Engineer: How does a small helical protein grip a surface where greasy methionines lie among polar side chains and exposed backbone? That is the problem posed by the copper chaperone PCu(A)C from Sphingomonas.

The target sequence is: MGVRRMRRFSMIVTVAALSACTPAGTLSADNAWVRLPAVAGQPGAAYFTVQGGATADTLLAVSSRAALKAELHENMKGEHGMMSMAPLKDVAVPAGGKLAFAPGGRHVMLFSIGPAVKPGQTVPLQLSFASGKTLQLDAKVVGAGDPAPGS

The starting minibinder, 81 residues long, is: DMVKKIYETIPLVDELRKKGFVSKKDANEAIKLLKELAEAVKKGDEKEAKKALIKFHKVLNRIEEKAGEQPVLEIFYFLFF

The predicted pose of the binder on its target:
């Protein structure tokens, strides 16, 4: 199965080089990771970056077989220090633009993450777009108290 | 049912304190304000409920700043909807 693991280590590097032969503006995503909840049974969070393609698109949903439900959310601070966490029905991806899901901003709220999911593992995320395109990411899992990957 | 959800989060705040994600001072203040909010909601006292909620959000801001990028706010998601 060079198909399953080789894509992450060898094929991803080689495929990334082959993908670099395509024009800039191919819809893509990277830097996927999941933070496990601080309290067991509560939601965790997933993050990633989307690079817009040649045409505008819209991120409609994220899913993972490692969680029962996933919702798009955005943290905001309002007047008088009032915090809010608003659900996002969908998120615009401008042509050639960058859409970040990062701590303190947009995130995917993951409900009922399977108890077998441990720090150091990866879990799949599937991003679904209005164009009908889908992207599959391998998200690195960190514990609630761990630093973000690559920090 | 809002009251029930509020009371169900109090033990979760204590768990965050035990695990070191929230200080004892911040946890105690959050729990106090959650109880005040629950009582105001139970009585239908919208003015006191709003006042308690505003104070609670100030405590949440402080907790978020100290917790960094840790997902401590997700236990209160029902208060944002």
């Amino acid at each position: 199965m060079g198909v399953r693991r080789m894509r992450r280590f060898s094929m991803i590097v080689t495929v990334a080089a082959l993908s670099a032969c395509t024009p800039a503006g191919t819809l893509s995503a990277d830097n996927a990771w999941v933070r496990l909840p601080a309290v067991a049974g509560q939601p965790g969070a997933a993050y990633f970056t989307v690079q817009g393609g040649a045409t505008a698109d819209t991120l409609l949903a994220v899913s993972s077989r490692a969680a029962l439900k996933a919702e798009l959310h955005e943290n905001m601070k309002g007047e008088h220090g009032m915090m809010s966490m608003a659900p996002l029905k969908d998120v615009a991806v401008p042509a050639g633009g960058k859409l970040a899901f990062a701590p303190g901003g947009r995130h995917v709220m993951l409900f009922s993450i399977g108890p077998a999911v441990k720090p150091g593992q990866t879990v799949p995320l599937q991003l679904s777009f209005a164009s009908g395109k889908t992207l599959q990411l391998d998200a690195k899992v960190v514990g609630a108290g761990d630093p973000a990957p690559g920090s | 049912d809002m009251v029930k959800k509020i009371y169900e989060t109090i033990p979760l705040v204590d768990e965050l304190r035990k695990k070191g994600f929230v200080s004892k001072k911040d946890a105690n203040e959050a729990i106090k304000l959650l109880k005040e909010l629950a009582e105001a909601v139970k009585k239908g006292d919208e003015k006191e409920a709003k006042k308690a909620l505003i104070k609670f959000h100030k405590v949440l801001n402080r907790i978020e700043e100290k917790a960094g990028e840790q997902p401590v706010l997700e236990i209160f998601y029902f208060l944002f909807f």

Analyst: Every structure and binding verdict here comes from computation, not experiment. In the starting model, binder helix 1 lies against the target loop around Val39, helix 3 meets target Met82 and Met83, and helix 4 reaches across the strands bearing Met85 and Met109.

Engineer: One mutant changes binder glutamate 15 to tryptophan and phenylalanine 80 to valine. They touch target Val39 and the stretch from Met83 to Met85, respectively. Does that cost any binding?

Analyst: Yes, binding is predicted to weaken. No reliable pose emerges, so neither substitution can be singled out.

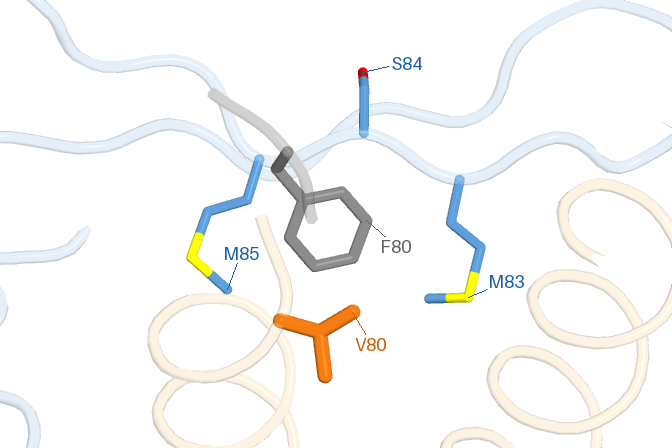
Phenylalanine 80 to valine, overlaid on the earlier pose near target Met83, Ser84 and Met85, with the old side chain gray, the new one orange and target residues blue. Dashes in these pictures mark polar contacts in a single prediction; the description keeps to bonds found in a majority of the models.

Engineer: Binder Glu65 only grazes target Lys77. Does glutamate 65 to lysine help or hurt?

Analyst: Neither, by prediction. The lysine finds no lasting partner, and although some hydrogen bonds change elsewhere, this position seems peripheral. The starting design remains the current lead.

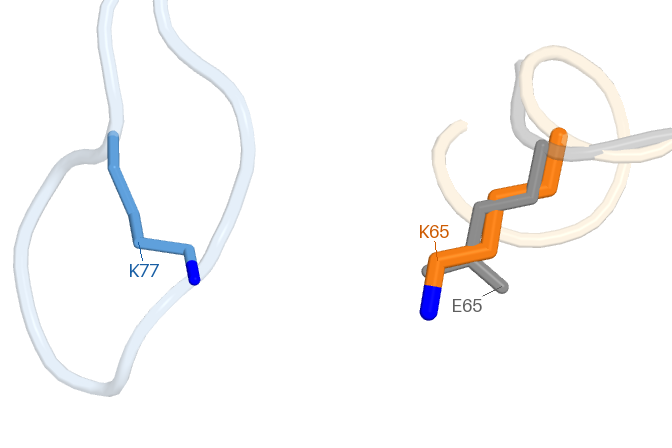
Glutamate 65 to lysine, with target Lys77.

Engineer: Binder Pro71, in helix 4, rests against target Arg35. Briefly: proline 71 to leucine and binding?

Analyst: Predicted binding improves greatly, making this the current lead. The leucine merely brushes target Ala38, but the pose shifts: binder Asn61 and Glu69 gain hydrogen bonds to target Lys77 and Asn75, and binder Leu12 reaches target Val39. The gain probably comes from that reseating more than from the leucine's own contact.

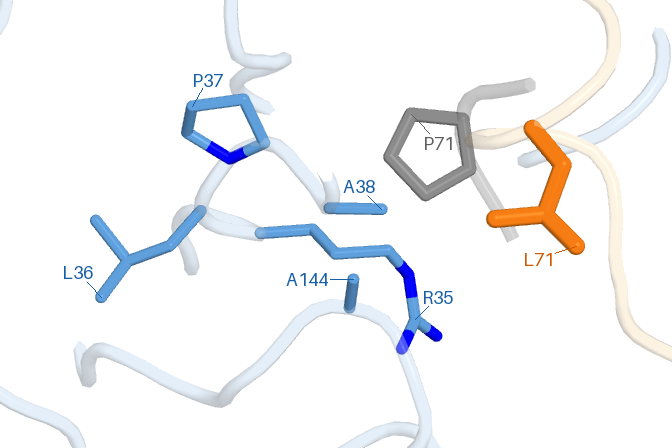
Proline 71 to leucine, with target Arg35 through Ala38 and Ala144.

Engineer: Take glutamate 15 to tyrosine with glutamine 70 to asparagine. Glu15 touches target Val39, while Gln70 meets target Arg35 and Pro37 and hydrogen-bonds to the Pro43 backbone. Does the mutant bind more or less avidly?

Analyst: Much less avidly, the model suggests. Tyrosine keeps the Val39 contact, but asparagine lets go of Pro37 and bonds to the target's Ala144 backbone instead. The shorter amide may not reach Pro43, though either substitution could be responsible.

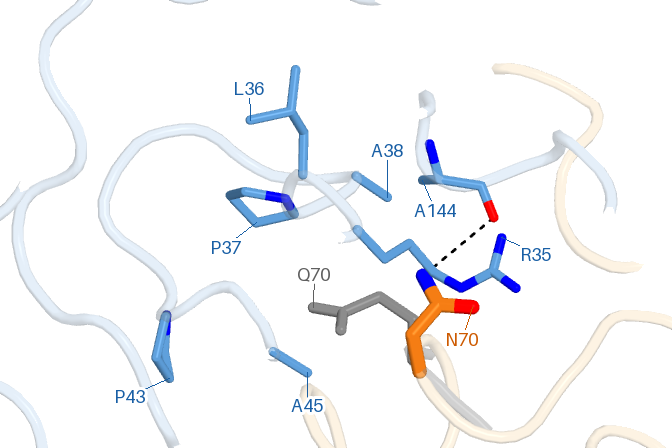
Glutamine 70 to asparagine, with target Arg35, Pro37, Pro43 and Ala144.

Engineer: What is the expected outcome of glutamate 15 to lysine with leucine 60 to lysine? The originals lie against target Val39 and Met83, respectively.

Analyst: Probably much diminished binding, with no dependable pose. A charge beside the methionine could be costly, but this pair cannot establish that.

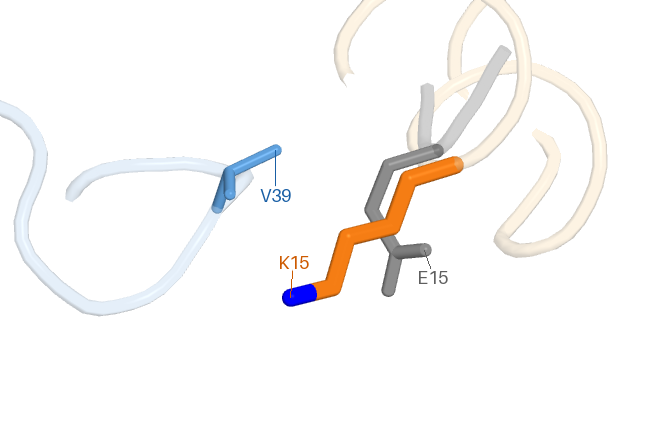
Glutamate 15 to lysine, overlaid on the earlier pose beside target Val39.

Engineer: Does glutamate 15 to proline, with phenylalanine 81 to leucine, cost anything? Glu15 meets target Val39, and the terminal Phe81 covers target Met85 and Pro87.

Analyst: Yes, some predicted binding is lost. Proline hardly reaches Val39, and leucine keeps Met85 but trades Pro87 for target His73. Proline may disturb helix 1, or the missing ring may matter.

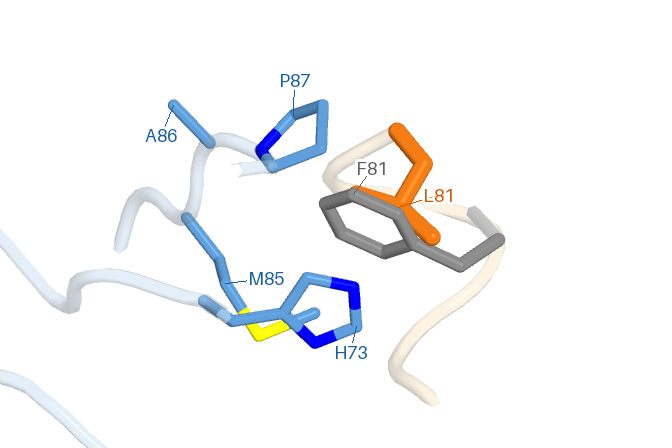
Phenylalanine 81 to leucine, with the old binder overlaid on the new pose near target His73, Met85 and Pro87.

Engineer: Binder Phe76, in helix 4, lies across target Met83, Ser84 and Met85. Does phenylalanine 76 to methionine help or hurt?

Analyst: It helps in the prediction, and becomes the current lead. Met76 itself touches only Met83, while binder Tyr77 gains target Met85 and binder Phe81 gains target His73. A flexible chain plausibly lets the neighboring rings settle closer.

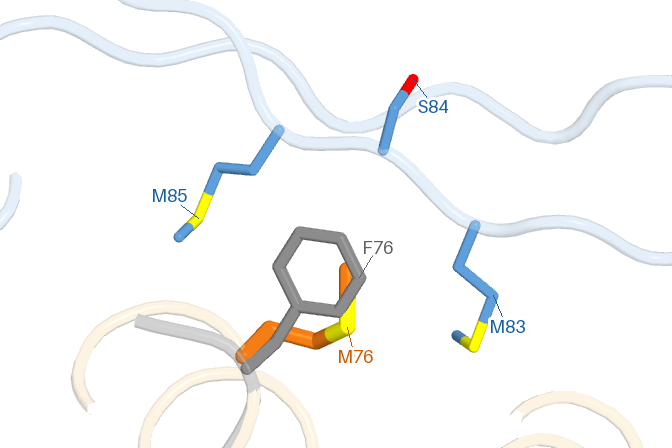
Phenylalanine 76 to methionine, with target Met83, Ser84 and Met85.

Engineer: Binder Glu64 forms a salt bridge with target Lys77 and touches Met83. Binder Glu74 nestles against target Pro37, Ala38 and Gln42, hydrogen-bonding to the Ala38 and Val39 backbone. Briefly: glutamate 64 to glutamine plus glutamate 74 to aspartate?

Analyst: That sharply impairs predicted binding and leaves the pose uncertain. One substitution removes a charge and the other shortens a side chain's reach, so both are plausible causes.

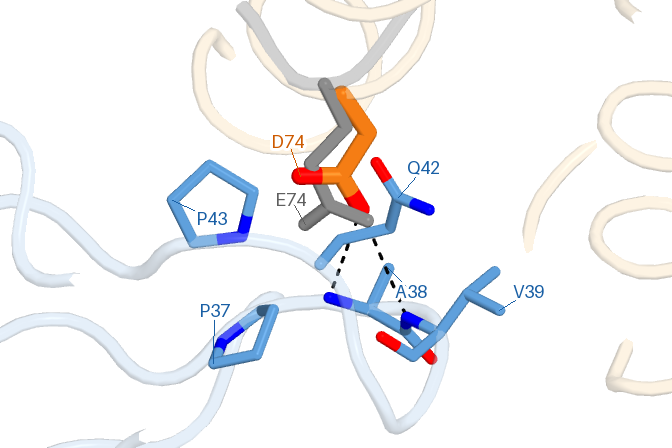
Glutamate 74 to aspartate, with target Pro37, Ala38, Val39 and Gln42.

Engineer: Binder Leu73 touches target His107. After leucine 73 to phenylalanine, is binding more or less avid?

Analyst: Apparently neither; predicted binding looks unchanged. The ring keeps His107 and adds target Ala45, Asn75, Met85 and Met109, but binder Tyr77 and Phe81 give up contacts. Those changes may cancel, and the current lead keeps leucine.

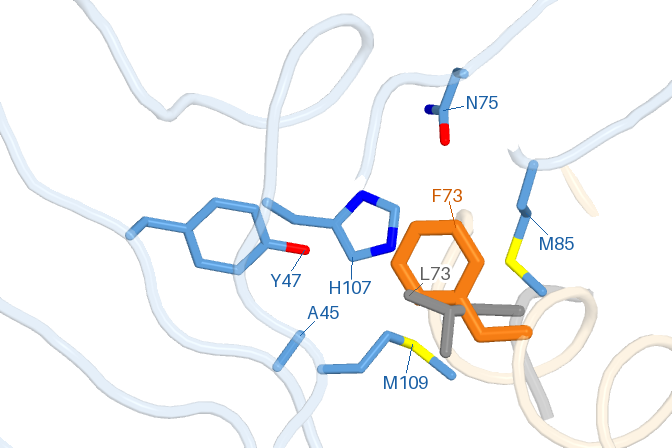
Leucine 73 to phenylalanine, with target Ala45, Asn75, Met85, His107 and Met109.

Engineer: And the expected outcome of leucine 73 to lysine, at that same spot against target His107?

Analyst: Probably far weaker binding, and the model settles on no clear pose. Since leucine and phenylalanine both fit, the likely trouble is burying a charge near the target's methionines.

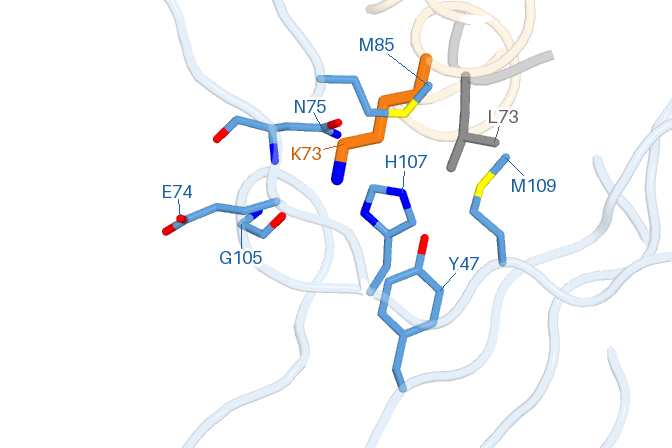
Leucine 73 to lysine, overlaid on the earlier pose near target Met85, His107 and Met109.

Engineer: Does glutamate 74 to serine cost us anything? The glutamate is the one bonded to the target's Ala38 and Val39 backbone.

Analyst: Yes, a great deal of predicted binding. Serine touches only target Gln42, and the backbone hydrogen bonds vanish. A carboxylate on a long chain seems suited to reaching the loop's amide groups.

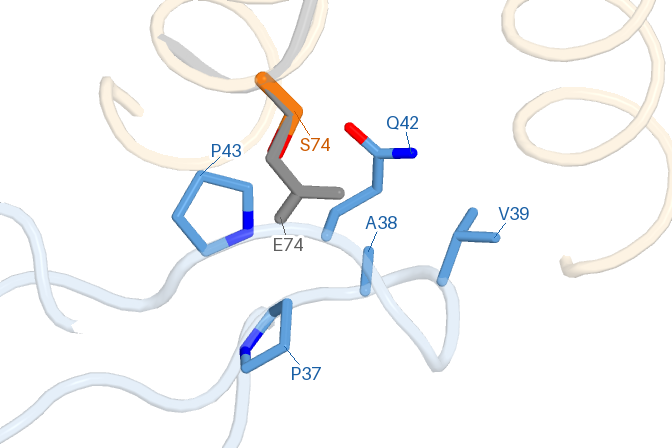
Glutamate 74 to serine, with target Pro37, Ala38, Val39 and Gln42.

Engineer: Binder Leu53 touches target Met82. Binder Glu69 meets target Pro103 and hydrogen-bonds to Tyr47, Asn75 and the Gly104 backbone. Does leucine 53 to lysine with glutamate 69 to valine help or hurt?

Analyst: The pair is predicted to help, and both enter the current lead. Lysine still touches Met82, valine keeps only Pro103, and binder Ile54 picks up target His80. Perhaps the glutamate's hydrogen bonds never repay the cost of shedding its water, but the credit cannot be divided.

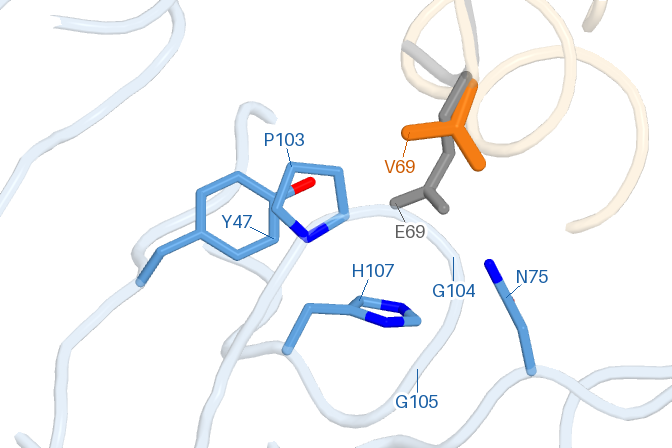
Glutamate 69 to valine, with target Tyr47, Asn75, Pro103 and Gly104.

Engineer: Binder Leu60, in helix 3, sits against target Met83. Briefly: leucine 60 to glutamine and binding?

Analyst: Predicted binding is severely impaired, with no trustworthy pose. As the only substitution here, it suggests that Met83 needs a nonpolar partner, which also fits the earlier lysine.

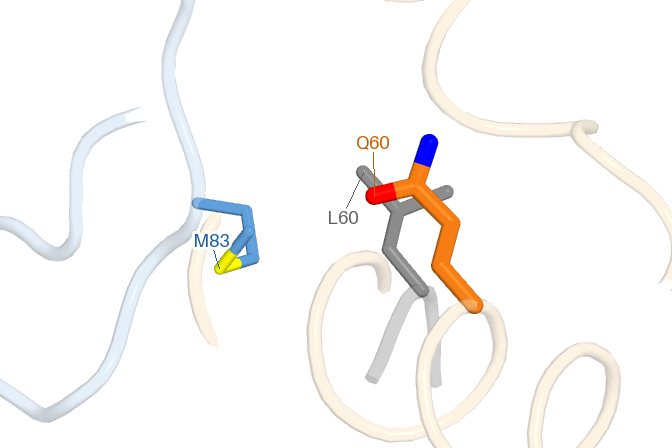
Leucine 60 to glutamine, with target Met83.

Engineer: Binder Glu8 has no lasting target contact, and Leu71 just skims target Ala38. After glutamate 8 to alanine and leucine 71 to proline, is binding more or less avid?

Analyst: More avid, the prediction says, so this becomes the current lead. Neither new residue holds the target steadily, and the contacts do not explain the gain. Position 71 is proline again, so leucine's earlier benefit appears to depend on the surrounding sequence.

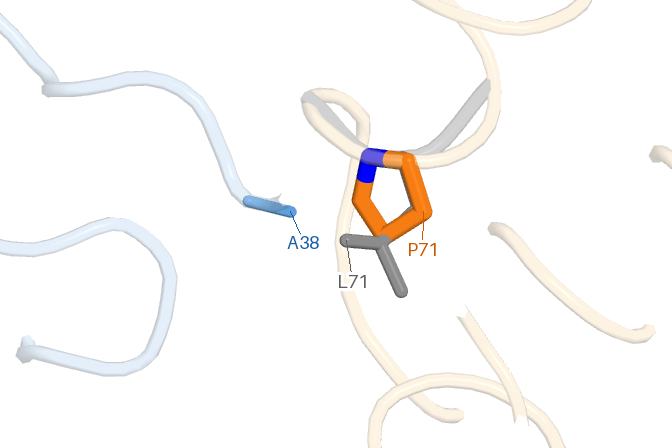
Leucine 71 to proline, with target Ala38.

Engineer: Binder Leu12, in helix 1, leans on target Val39 and Gln42. What is the expected outcome of leucine 12 to asparagine?

Analyst: Probably diminished binding. Asparagine hydrogen-bonds to Gln42 but leaves Val39, as does binder Lys19. The new bond seems a poor exchange for nonpolar cover over the valine.

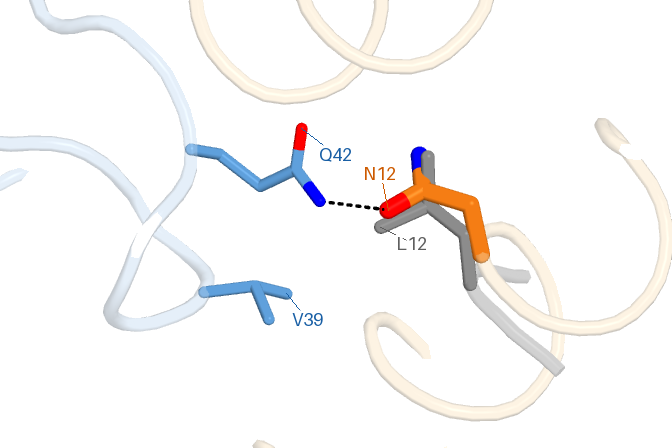
Leucine 12 to asparagine, with target Val39 and Gln42.

Engineer: Binder Phe21, in a loop, touches target Ala38 and Ala144. Gln70 meets target Arg35 and bonds to the Pro43 backbone. Do phenylalanine 21 to leucine and glutamine 70 to valine cost anything?

Analyst: Yes, predicted binding falls steeply. Leucine makes only glancing contact, and valine touches Arg35 and Ala144 but cannot hydrogen-bond through its side chain. Both Gln70 mutants lose the Pro43 bond, which is suggestive, though each carries another substitution.

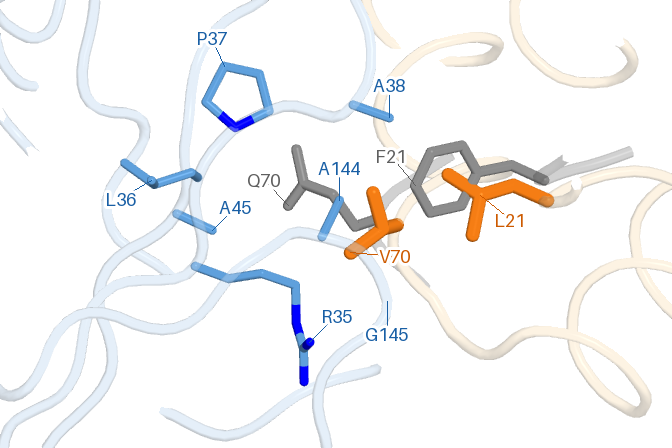
Glutamine 70 to valine and phenylalanine 21 to leucine, with target Arg35, Ala38, Ala144 and Gly145.

Engineer: Does leucine 60 to alanine with glutamate 64 to leucine help or hurt? Leu60 contacts target Met83, and Glu64 pairs with target Lys77.

Analyst: It hurts badly in the model. Alanine falls short of Met83, the new leucine only brushes it, and the salt bridge disappears. Binder Asn61 also loses both Lys77 and Met83. Helix 3 seems to loosen, through either substitution or both.

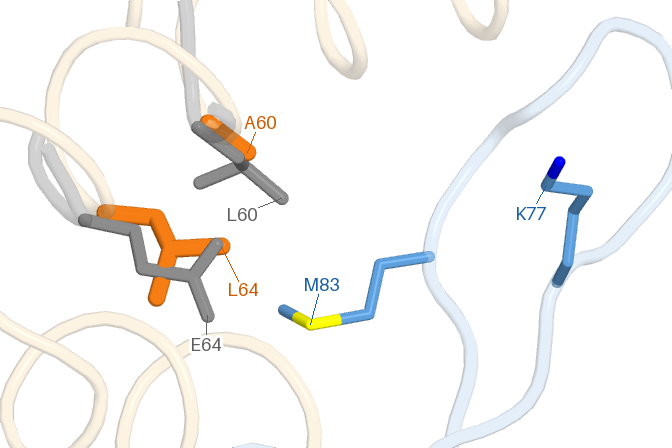
Glutamate 64 to leucine and leucine 60 to alanine, with target Lys77 and Met83.

Engineer: Binder Lys19 lies against target Val39. Briefly: lysine 19 to leucine and binding?

Analyst: No appreciable predicted effect, so lysine stays. Leucine makes the same contact, suggesting that the lysine's hydrocarbon stem matters more than its charge.

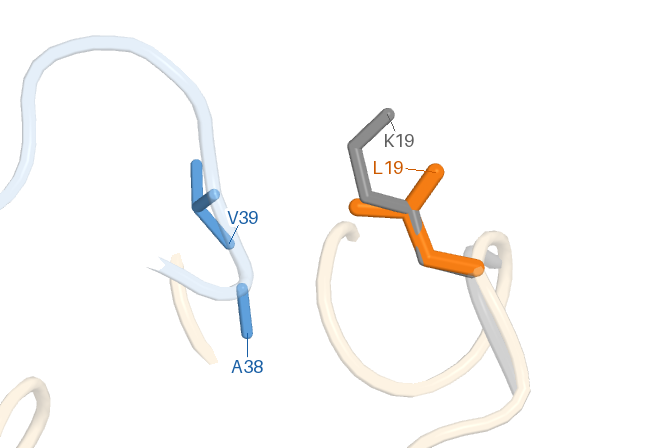
Lysine 19 to leucine, with target Ala38 and Val39.

Engineer: Binder His57 touches target Met82 and Met83 and bonds to the Met83 backbone, while Glu74 holds the target's Ala38 and Val39 backbone. After histidine 57 to serine and glutamate 74 to asparagine, is binding more or less avid?

Analyst: Less avid, by prediction. Serine preserves the histidine's contacts. Asparagine bonds to the Ala38 and Pro43 backbone but loses Val39 and Pro37. That fits the earlier signs that position 74 needs glutamate's reach, although the serine may contribute.

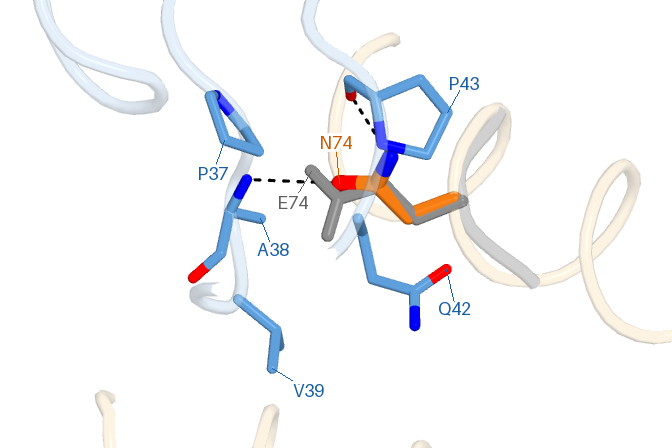
Glutamate 74 to asparagine, with target Pro37, Ala38, Val39, Gln42 and Pro43.

Engineer: Which design comes out best overall?

Analyst: The current lead, carrying glutamate 8 to alanine, leucine 53 to lysine, glutamate 69 to valine and phenylalanine 76 to methionine. It has a confidently modelled interface and far better predicted binding than the start.

Its sequence is: DMVKKIYATIPLVDELRKKGFVSKKDANEAIKLLKELAEAVKKGDEKEAKKAKIKFHKVLNRIEEKAGVQPVLEIMYFLFF

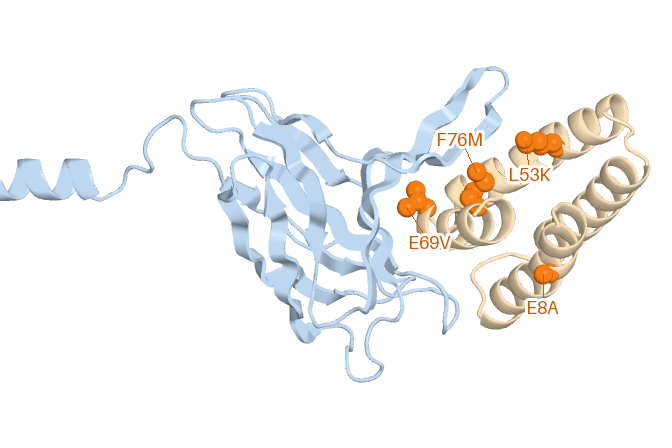
The final complex, with the target pale blue, the binder pale orange and side chains that differ from the start as orange spheres.

Engineer: So what does this target want from a binder?

Analyst: The predictions favor nonpolar cover over its methionines and Val39, held in place by well-positioned polar groups. On the binder, that means Leu60 and a flexible Met76 against target Met83, leucine or phenylalanine at 73 near target His107 and Met109, and Leu12 over target Val39. Binder Tyr77 and Phe81 extend that cover across target His73 and Met85.

The best-supported polar anchor is binder Glu74, reaching the target's Ala38 and Val39 backbone. Binder Gln70 at the target's Pro43 backbone and Glu64 opposite target Lys77 also look worth keeping, as do binder Glu15 and Phe21, though all that evidence comes from paired substitutions. Binder positions 19 and 65 appear tolerant.

The predictions argue against polar replacements for the binder's leucines at 12, 60 and 73, against shortening Glu74, and against assuming that an extra contact or hydrogen bond means tighter binding.